# Shaping a nanobody against a Glycomyces DUF222 protein

The target is a DUF222 domain-containing protein from Glycomyces: MGQQISLGFDANEREFFARALEESGGPAHVTDALAAFVGFIDAADMVKRCNDIADQVRRDGSIDAADLRRSQLACEILFSSDIHGSGLDWEATTGLSDADAIGLLRRVQVKMLGLRR

The starting binder is a nanobody: QVQLVETGGGLVQAGGSLRLSCAASGNLSRIELLGWYRQAPGKQRELVAAINFLNKLTYADSVQGRFTISRDNAKNAVYLQMNSLTPEDTAVYFCNAKDRGGRERGGILDYWGQGTQVTVSS

Computed backbone of the complex, before any changes:
Amino acid sequence: MGQQISLGFDANEREFFARALEESGGPAHVTDALAAFVGFIDAADMVKRCNDIADQVRRDGSIDAADLRRSQLACEILFSSDIHGSGLDWEATTGLSDADAIGLLRRVQVKMLGLRR
Amino acid sequence: QVQLVETGGGLVQAGGSLRLSCAASGNLSRIELLGWYRQAPGKQRELVAAINFLNKLTYADSVQGRFTISRDNAKNAVYLQMNSLTPEDTAVYFCNAKDRGGRERGGILDYWGQGTQVTVSS
């Protein structure tokens, strides 16, 4: 078992982060090439691991240290990239406005920056 | 596999109130959005009110301050309290739920109720 890191997210940040990671299982279009770039073995691995990470984050707000960097990158791409993630379709797929989602992403990024060394 | 059933519609005088209810039969385990839409004769269906997965509420400008959406998570139910009704609120009101599909081959599953008529007389 790897080192567990508390993310320090509030309830909305936890749910946003978890939901963004779950986009990997659809409607976002994850490819083997994207998964490898982000740090997973392939698309199936990325989907499974992102769902597992989302479940853990919802459960206790923690993450395996090995997942810290790749989950942040996955969240950023799956939320914001129109080519590889939800991008411009985010609001239609989740019901969370782009303005609110961008604010949550920035808070998540700031908190995760404080955890990286 | 999921059915949404609306209740509470009917005929009401201008200035009156109605409370719409929508109950889901079946499994709605990963709800993105719950809401009410309406369609008046000859008009396009329009959003009235919605509540998203972070419990943020959205209202159409035309109903802001008069209508209140709420939910009961235990019952998978959503409600619309409609106050200060005017003839312009006359429409068929539809309950809508957007739910995530499977976690590994998923998309958004879009469920609609049959609709309930609301008629506001002058």
């Amino acid at each position: 078992m790897g080192q567990q890191i508390s993310l320090g997210f509030d309830a909305n940040e936890r749910e946003f982060f978890a939901r963004a990671l779950e986009e990997s299982g659809g409607p976002a279009h994850v490819t083997d090439a994207l998964a490898a770039f982000v740090g997973f073995i392939d698309a199936a691995d990325m989907v499974k691991r992102c769902n597992d990470i989302a479940d853990q984050v919802r459960r206790d707000g923690s993450i395996d240290a090995a997942d810290l960097r790749r989950s942040q990158l996955a969240c950023e791409i799956l939320f914001s990239s129109d080519i590889h993630g939800s991008g411009l379709d985010w609001e239609a797929t989740t019901g969370l406005s782009d303005a609110d989602a961008i604010g949550l992403l920035r808070r998540v990024q700031v908190k995760m920056l404080g955890l990286r060394r | 596999q999921v059915q949404l059933v609306e209740t509470g519609g009917g005929l009401v005088q201008a200035g009156g109130s109605l409370r719409l209810s929508c109950a889901a039969s079946g499994n709605l385990s990963r709800i993105e959005l719950l809401g009410w839409y309406r369609q008046a004769p000859g008009k396009q269906r329009e959003l009235v009110a919605a509540i998203n997965f972070l419990n943020k509420l959205t209202y159409a400008d035309s109903v802001q301050g008069r209508f209140t959406i709420s939910r009961d998570n235990a019952k998978n139910a959503v409600y619309l309290q409609m106050n200060s009704l005017t003839p312009e609120d006359t429409a068929v009101y539809f309950c809508n739920a957007k739910d995530r599909g499977g976690r590994e081959r998923g998309g958004i599953l879009d469920y609609w109720g049959q609709g309930t008529q609301v008629t506001v007389s002058s």

The site combines target helices, carrying charged residues such as Arg19, Glu22 and Asp55, with an uncharged stretch from Thr93 to Leu96. The nanobody meets it with all three binding loops, CDR1, CDR2 and CDR3. Numbering runs sequentially along each chain and follows no antibody scheme.

All structures and binding effects here are computed predictions, so experiments could tell a different story. Each design is built on and compared with the baseline, the best sequence up to that point.

## The flanks of CDR1 and CDR3

The first design pairs Arg30Asn with Ile108Asn, and what they produce is much weaker predicted binding. In the baseline, binder Arg30 only grazes target Glu22, while Ile108 rests against target Thr93. Polar asparagine may be a poor substitute in that hydrophobic contact, but the variant cannot be placed reliably on the target, and either mutation could be responsible.

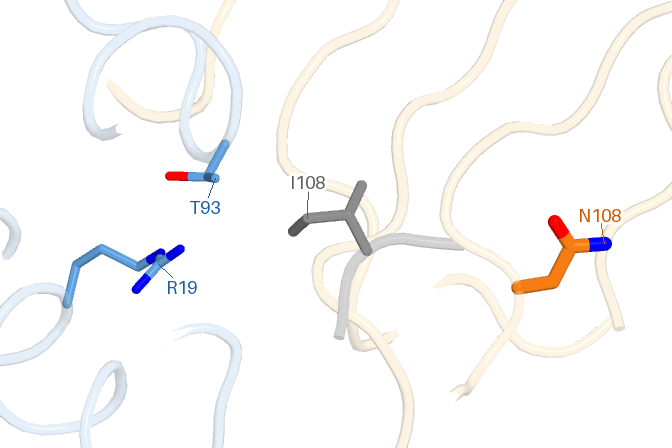
Ile108Asn overlaid on the baseline pose near target Arg19 and Thr93, with the old side chain gray, the new one orange and target residues blue. The close-ups each come from a single predicted structure, whose polar contacts are dashed; the description keeps to bonds found in a majority of the models.

The bottom line on Arg103His with Arg105Leu is far poorer predicted binding. Binder Arg103 forms salt bridges with target Glu22 and Asp55 and hydrogen-bonds with target Asn51, whereas Arg105 just brushes target Gly25. No dependable pose emerges, but a shorter, mostly neutral histidine would struggle to serve those acids.

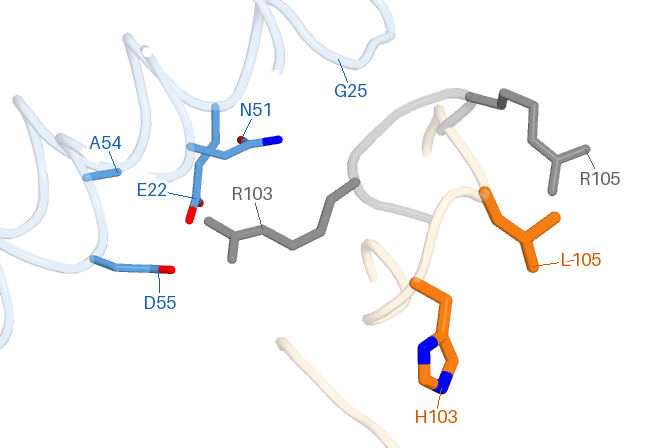
Arg103His and Arg105Leu overlaid on the baseline pose, with target Glu22, Gly25, Asn51 and Asp55.

## The hydrophobic tip of CDR2

In the Phe53Leu and Leu54Ile variant, the binder's modelled hold is weaker. Both original residues lie against target Glu15 and Leu96, and Phe53 also reaches target Arg19 and Thr94. The replacements remain hydrophobic, which suggests a problem of shape, though their placement is uncertain.

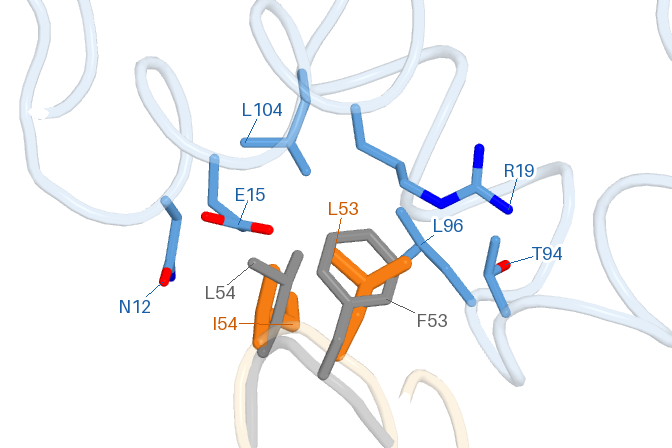
Phe53Leu and Leu54Ile beside target Glu15, Arg19, Thr94 and Leu96.

## Salt bridges and hydrogen bonds across the site

With Glu32Leu and Arg103Thr introduced, predicted affinity falls sharply. Binder Glu32 pairs with target Arg19 in the baseline, as Arg103 does with target Glu22 and Asp55. Neither replacement can form a salt bridge, a plausible cause of the loss, although there is no trustworthy structure to check.

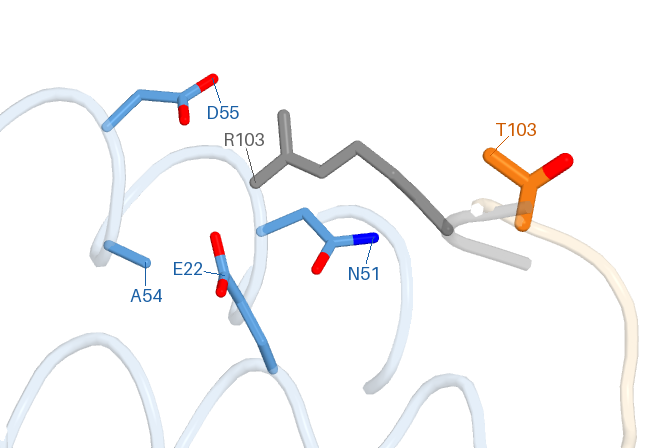
Arg103Thr superimposed on the baseline pose among target Glu22, Asn51, Ala54 and Asp55.

Introduced together, Asn52Gln and Arg103Asp are a major setback for predicted binding. Binder Asn52 hydrogen-bonds to the backbone of target Gly95, a geometry that longer glutamine might disturb. Aspartate at 103 would put a negative charge near the target's acids. The new contacts are unresolved, so both explanations remain inferences.

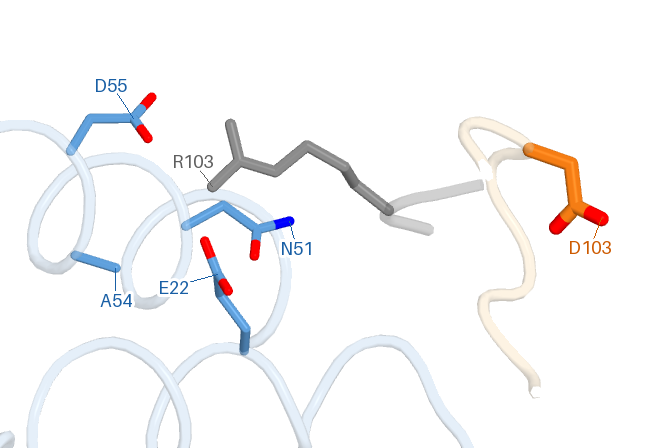
Arg103Asp laid onto the baseline pose, with target Glu22, Asn51, Ala54 and Asp55.

Lys98Val and Arg100Glu produce much weaker computed binding. Binder Lys98 hardly meets target Ala92, but Arg100 forms a salt bridge with target Glu22 while sitting near the target's positive Arg19 and Arg58. Reversing its charge may simply trade one repulsion for another. The variant has no convincing pose, and the starting sequence remains the baseline.

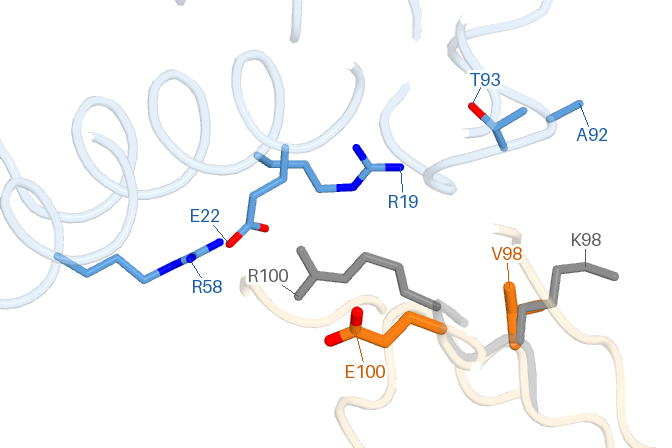
Arg100Glu and Lys98Val overlaid on the baseline pose near target Arg19, Glu22, Arg58 and Ala92.

## CDR1 and target Arg19

The verdict on Ser29Ala with Glu32Asp is greatly improved predicted binding. Binder Ser29 has no lasting target contact, whereas Ala29 hydrogen-bonds through its backbone to target Arg19. Asp32 keeps the salt bridge to Arg19 and the contact with target Thr94, using a side chain one carbon shorter.

Nearby, binder Leu33 gains packing against target Thr93 and Thr94, and Asn52 moves its hydrogen bond from target Gly95 to Thr94. Binder Arg100 also loses its unfavorable closeness to Arg19. The shorter acid may let the loops settle more snugly, but the two mutations cannot be separated. Both enter the baseline.

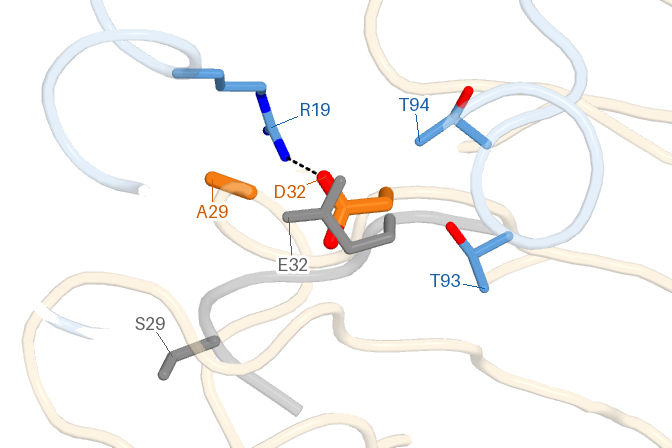
Glu32Asp and Ser29Ala with target Arg19, Thr93 and Thr94.

## CDR3 and target Gly25

In the Glu104Asp and Arg105Gly variant, the predicted hold is essentially unchanged. Binder Glu104 lies against target Gly25 and Val47 and shares a backbone hydrogen bond with Gly25. Asp104 keeps only a faint touch, but Gly105 takes over the bond, which may compensate even though binder Arg103 loses some hydrogen bonding. Neither mutation is kept.

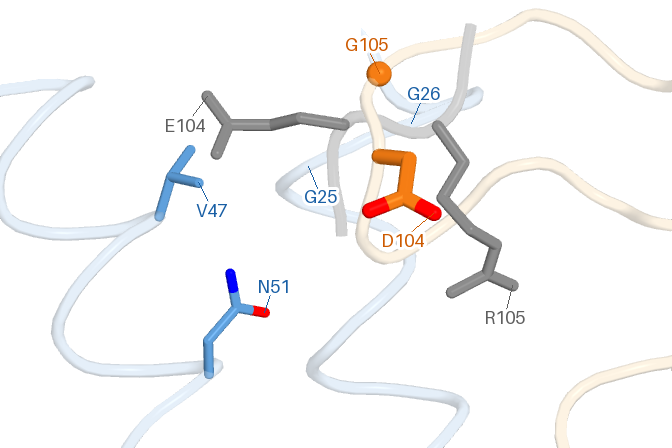
Glu104Asp and Arg105Gly near target Gly25, Gly26, Val47 and Asn51.

## The surface around target Thr93 and Thr94

With Leu33Ala and Phe53Asp in place, computed affinity drops steeply. Binder Leu33 covers target Thr93 and Thr94, and Phe53 now nestles among target Glu15, Arg19, Trp90, Thr94 and Leu96. The variant cannot be positioned with confidence, but alanine would remove packing surface, and aspartate would bring a charge into a partly greasy patch beside Glu15.

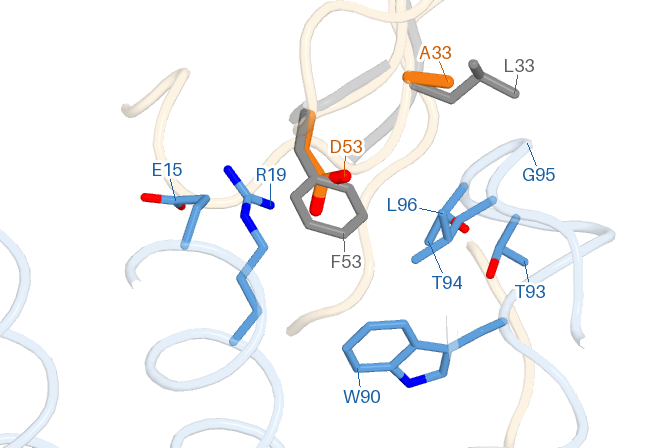
Phe53Asp and Leu33Ala overlaid on the baseline pose, with target Glu15, Arg19, Trp90 and Thr93 through Leu96.

Introduced into this binder, Phe53Leu and Gly102Ser are roughly neutral for predicted binding. Leu53 retains the ring's partners except target Leu96 and adds a backbone hydrogen bond with target Thr94. Binder position 102 only skims the surface either way. Among other small shifts, binder Lys56 loses its salt bridge to target Asp100. An aromatic ring at 53 thus seems dispensable in this setting, but the baseline stays as it is.

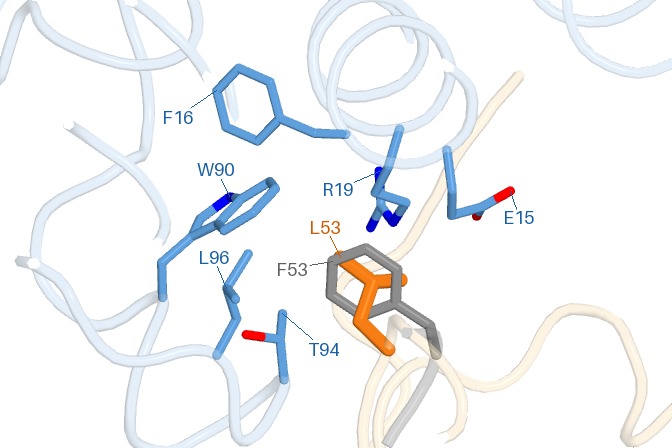
Phe53Leu among target Glu15, Phe16, Arg19, Trp90, Thr94 and Leu96.

What Ile108Val and Leu109Gln produce is tighter predicted binding. Binder Ile108 lightly touches target Pro27 and Thr93, Val108 brushes only Thr93, and position 109 has no steady target contact before or after. The contacts do not explain this gain. Both mutations join the baseline.

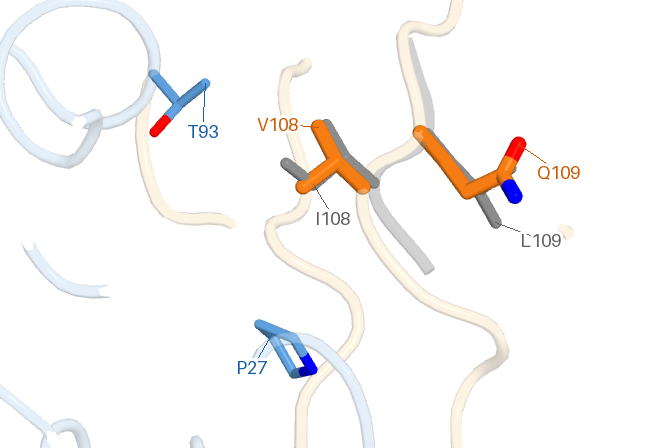
Ile108Val and Leu109Gln with target Pro27 and Thr93.

## The CDR1 and CDR2 face

For Arg30Ser with Asp32Tyr, the bottom line is far poorer modelled binding. In the current baseline, binder Arg30 forms a salt bridge with target Glu22, and Asp32 forms one with target Arg19. The mutations erase this charge complementarity and add a bulky ring. Either effect could matter, and the resulting pose is unreliable.

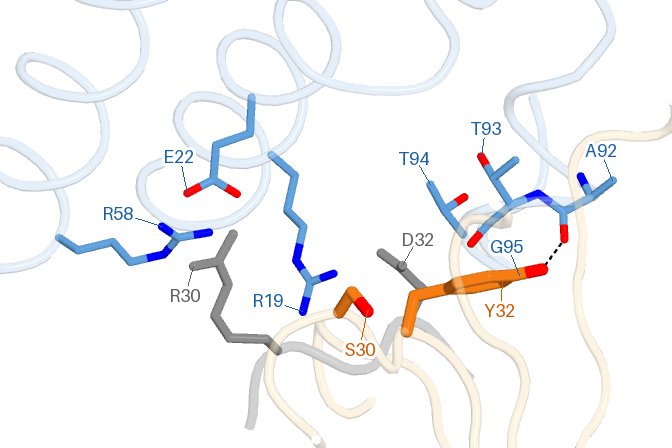
Asp32Tyr and Arg30Ser near target Arg19, Glu22, Arg58 and Thr94.

In the Leu33Tyr and Leu54Met variant, the binder's grip is expected to be weaker. Binder Leu33 spans target Thr93 to Gly95, while Tyr33 meets only Thr94. Met54 keeps target Asn12 and Leu96 but exchanges Glu15 for the target's Phe16 and Leu104. Binder Arg100 also stops packing against Thr93, so losses around that threonine may outweigh the new hydrophobic contacts.

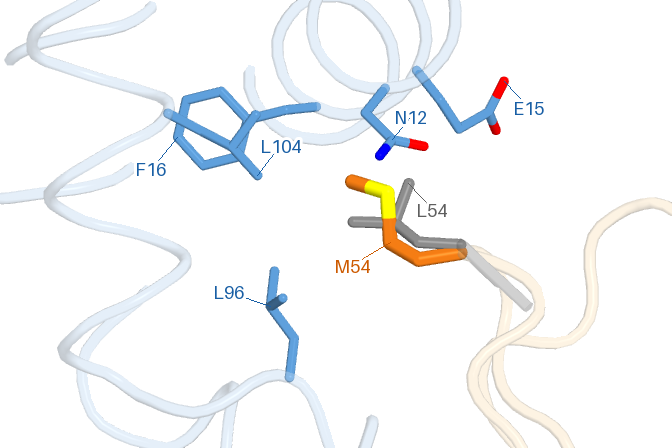
Leu54Met with target Asn12, Glu15, Phe16, Leu96 and Leu104.

With Ile31Asn and Asp32Met introduced, predicted affinity falls a long way. Binder Ile31 scarcely reaches target Arg19, whereas Asn31 hydrogen-bonds with both Arg19 and target Glu22. Met32, however, finds no stable partner. The pose shifts, binder Ala29 and Arg30 lose their backbone bonds to Arg19, and Arg30 loses its salt bridge. Gains at 31 and in CDR2 apparently cannot replace that network.

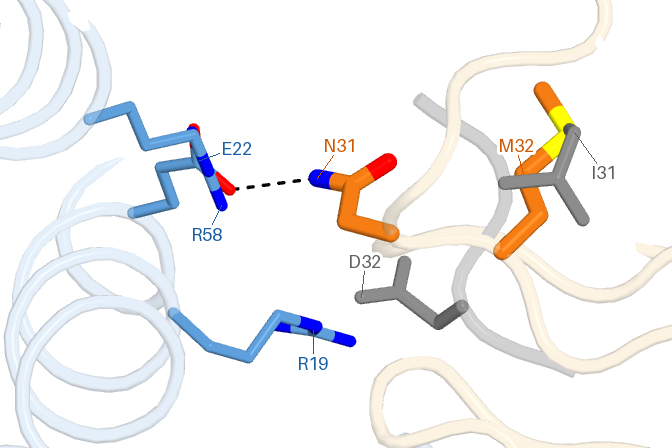
Ile31Asn and Asp32Met near target Arg19, Glu22 and Arg58, with the baseline binder laid onto the new pose.

## CDR3 and the target's loops

Together, Ile31Val and Glu104Leu are a setback for predicted binding. Binder Val31 gains a backbone hydrogen bond to target Arg19, and the binder's Leu104 preserves the glutamate's contacts with target Gly25 and Val47. Nothing in these contacts accounts for the decline.

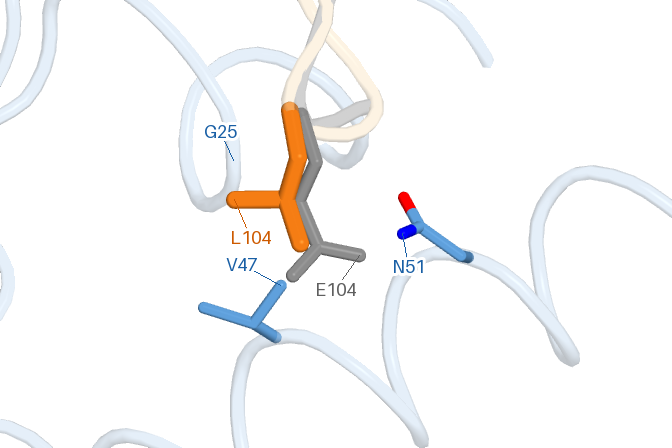
Glu104Leu beside target Gly25, Val47 and Asn51.

Lys56Met and Arg100Val yield much weaker computed binding. Binder Lys56 pairs with target Asp100. Binder Arg100 now forms salt bridges with target Glu23 and Asp89, hydrogen-bonds with target Ser86 and Thr93, and lies against target Trp90, Thr93 and Thr94. No reliable pose emerges, but valine has neither the reach nor the charge for that role. Arg100 is the likelier loss, since the Lys56 bridge disappears without net cost in the Phe53Leu and Gly102Ser design.

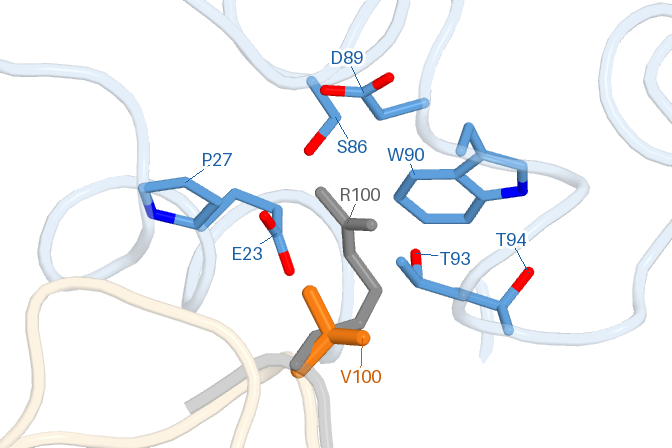
Arg100Val among target Glu23, Ser86, Asp89, Trp90, Thr93 and Thr94.

The verdict on Asp99Leu with Glu104Asp is far poorer predicted binding. Binder Asp99 has no persistent target contact, Glu104 sits against target Gly25 and Val47, and the variant's placement is uncertain. Glu104Asp is tolerated alongside Arg105Gly, so Asp99 may help shape the loop. Alternatively, Asp104 may need that neighboring glycine.

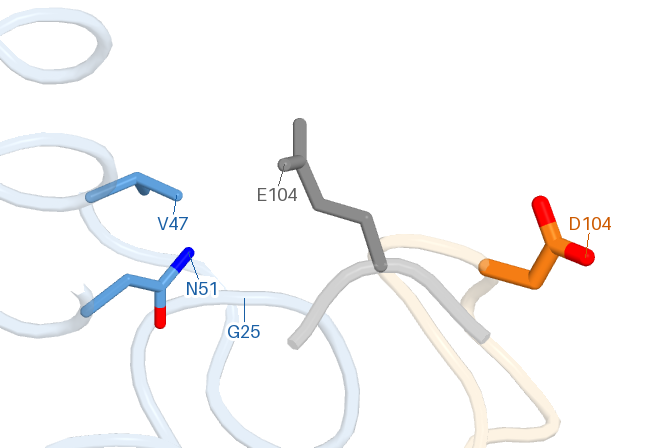
Glu104Asp overlaid on the baseline pose near target Gly25, Val47 and Asn51.

## The whole interface

The best design carries Ser29Ala, Glu32Asp, Ile108Val and Leu109Gln: QVQLVETGGGLVQAGGSLRLSCAASGNLARIDLLGWYRQAPGKQRELVAAINFLNKLTYADSVQGRFTISRDNAKNAVYLQMNSLTPEDTAVYFCNAKDRGGRERGGVQDYWGQGTQVTVSS

It is predicted to bind far better than the starting nanobody, with moderate confidence in its modelled interface.

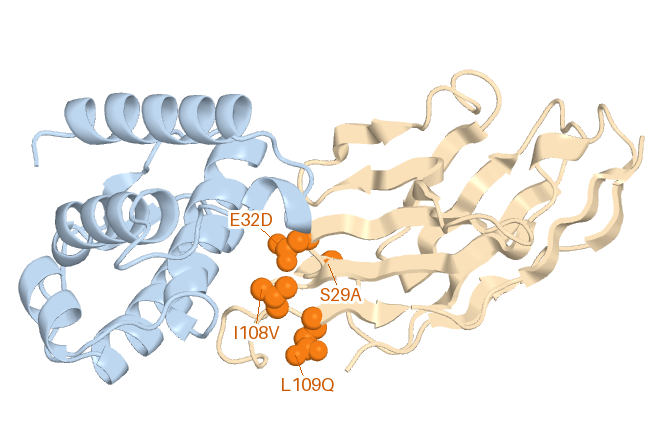
The final complex, with the target pale blue, the binder pale orange and side chains that differ from the start as orange spheres.

Because mutations come in pairs, preferences at single positions are inferences. The predictions favor matching the target's charges: a short acid at binder position 32 for target Arg19, supported by the backbone at 29 and 30, and arginines at 30, 100 and 103 for the target's Glu22, Glu23, Asp55 and Asp89.

They also favor well-fitted hydrophobic side chains over target Thr93 to Leu96, with leucine at binder positions 33 and 54 and phenylalanine, or possibly leucine, at 53. In CDR3, they support keeping Asp99 and Glu104 and using valine and glutamine at 108 and 109.

The changes to avoid, on this evidence, are neutralizing the acid at 32, replacing those arginines, putting a charge at 53, and making position 33 much smaller or larger.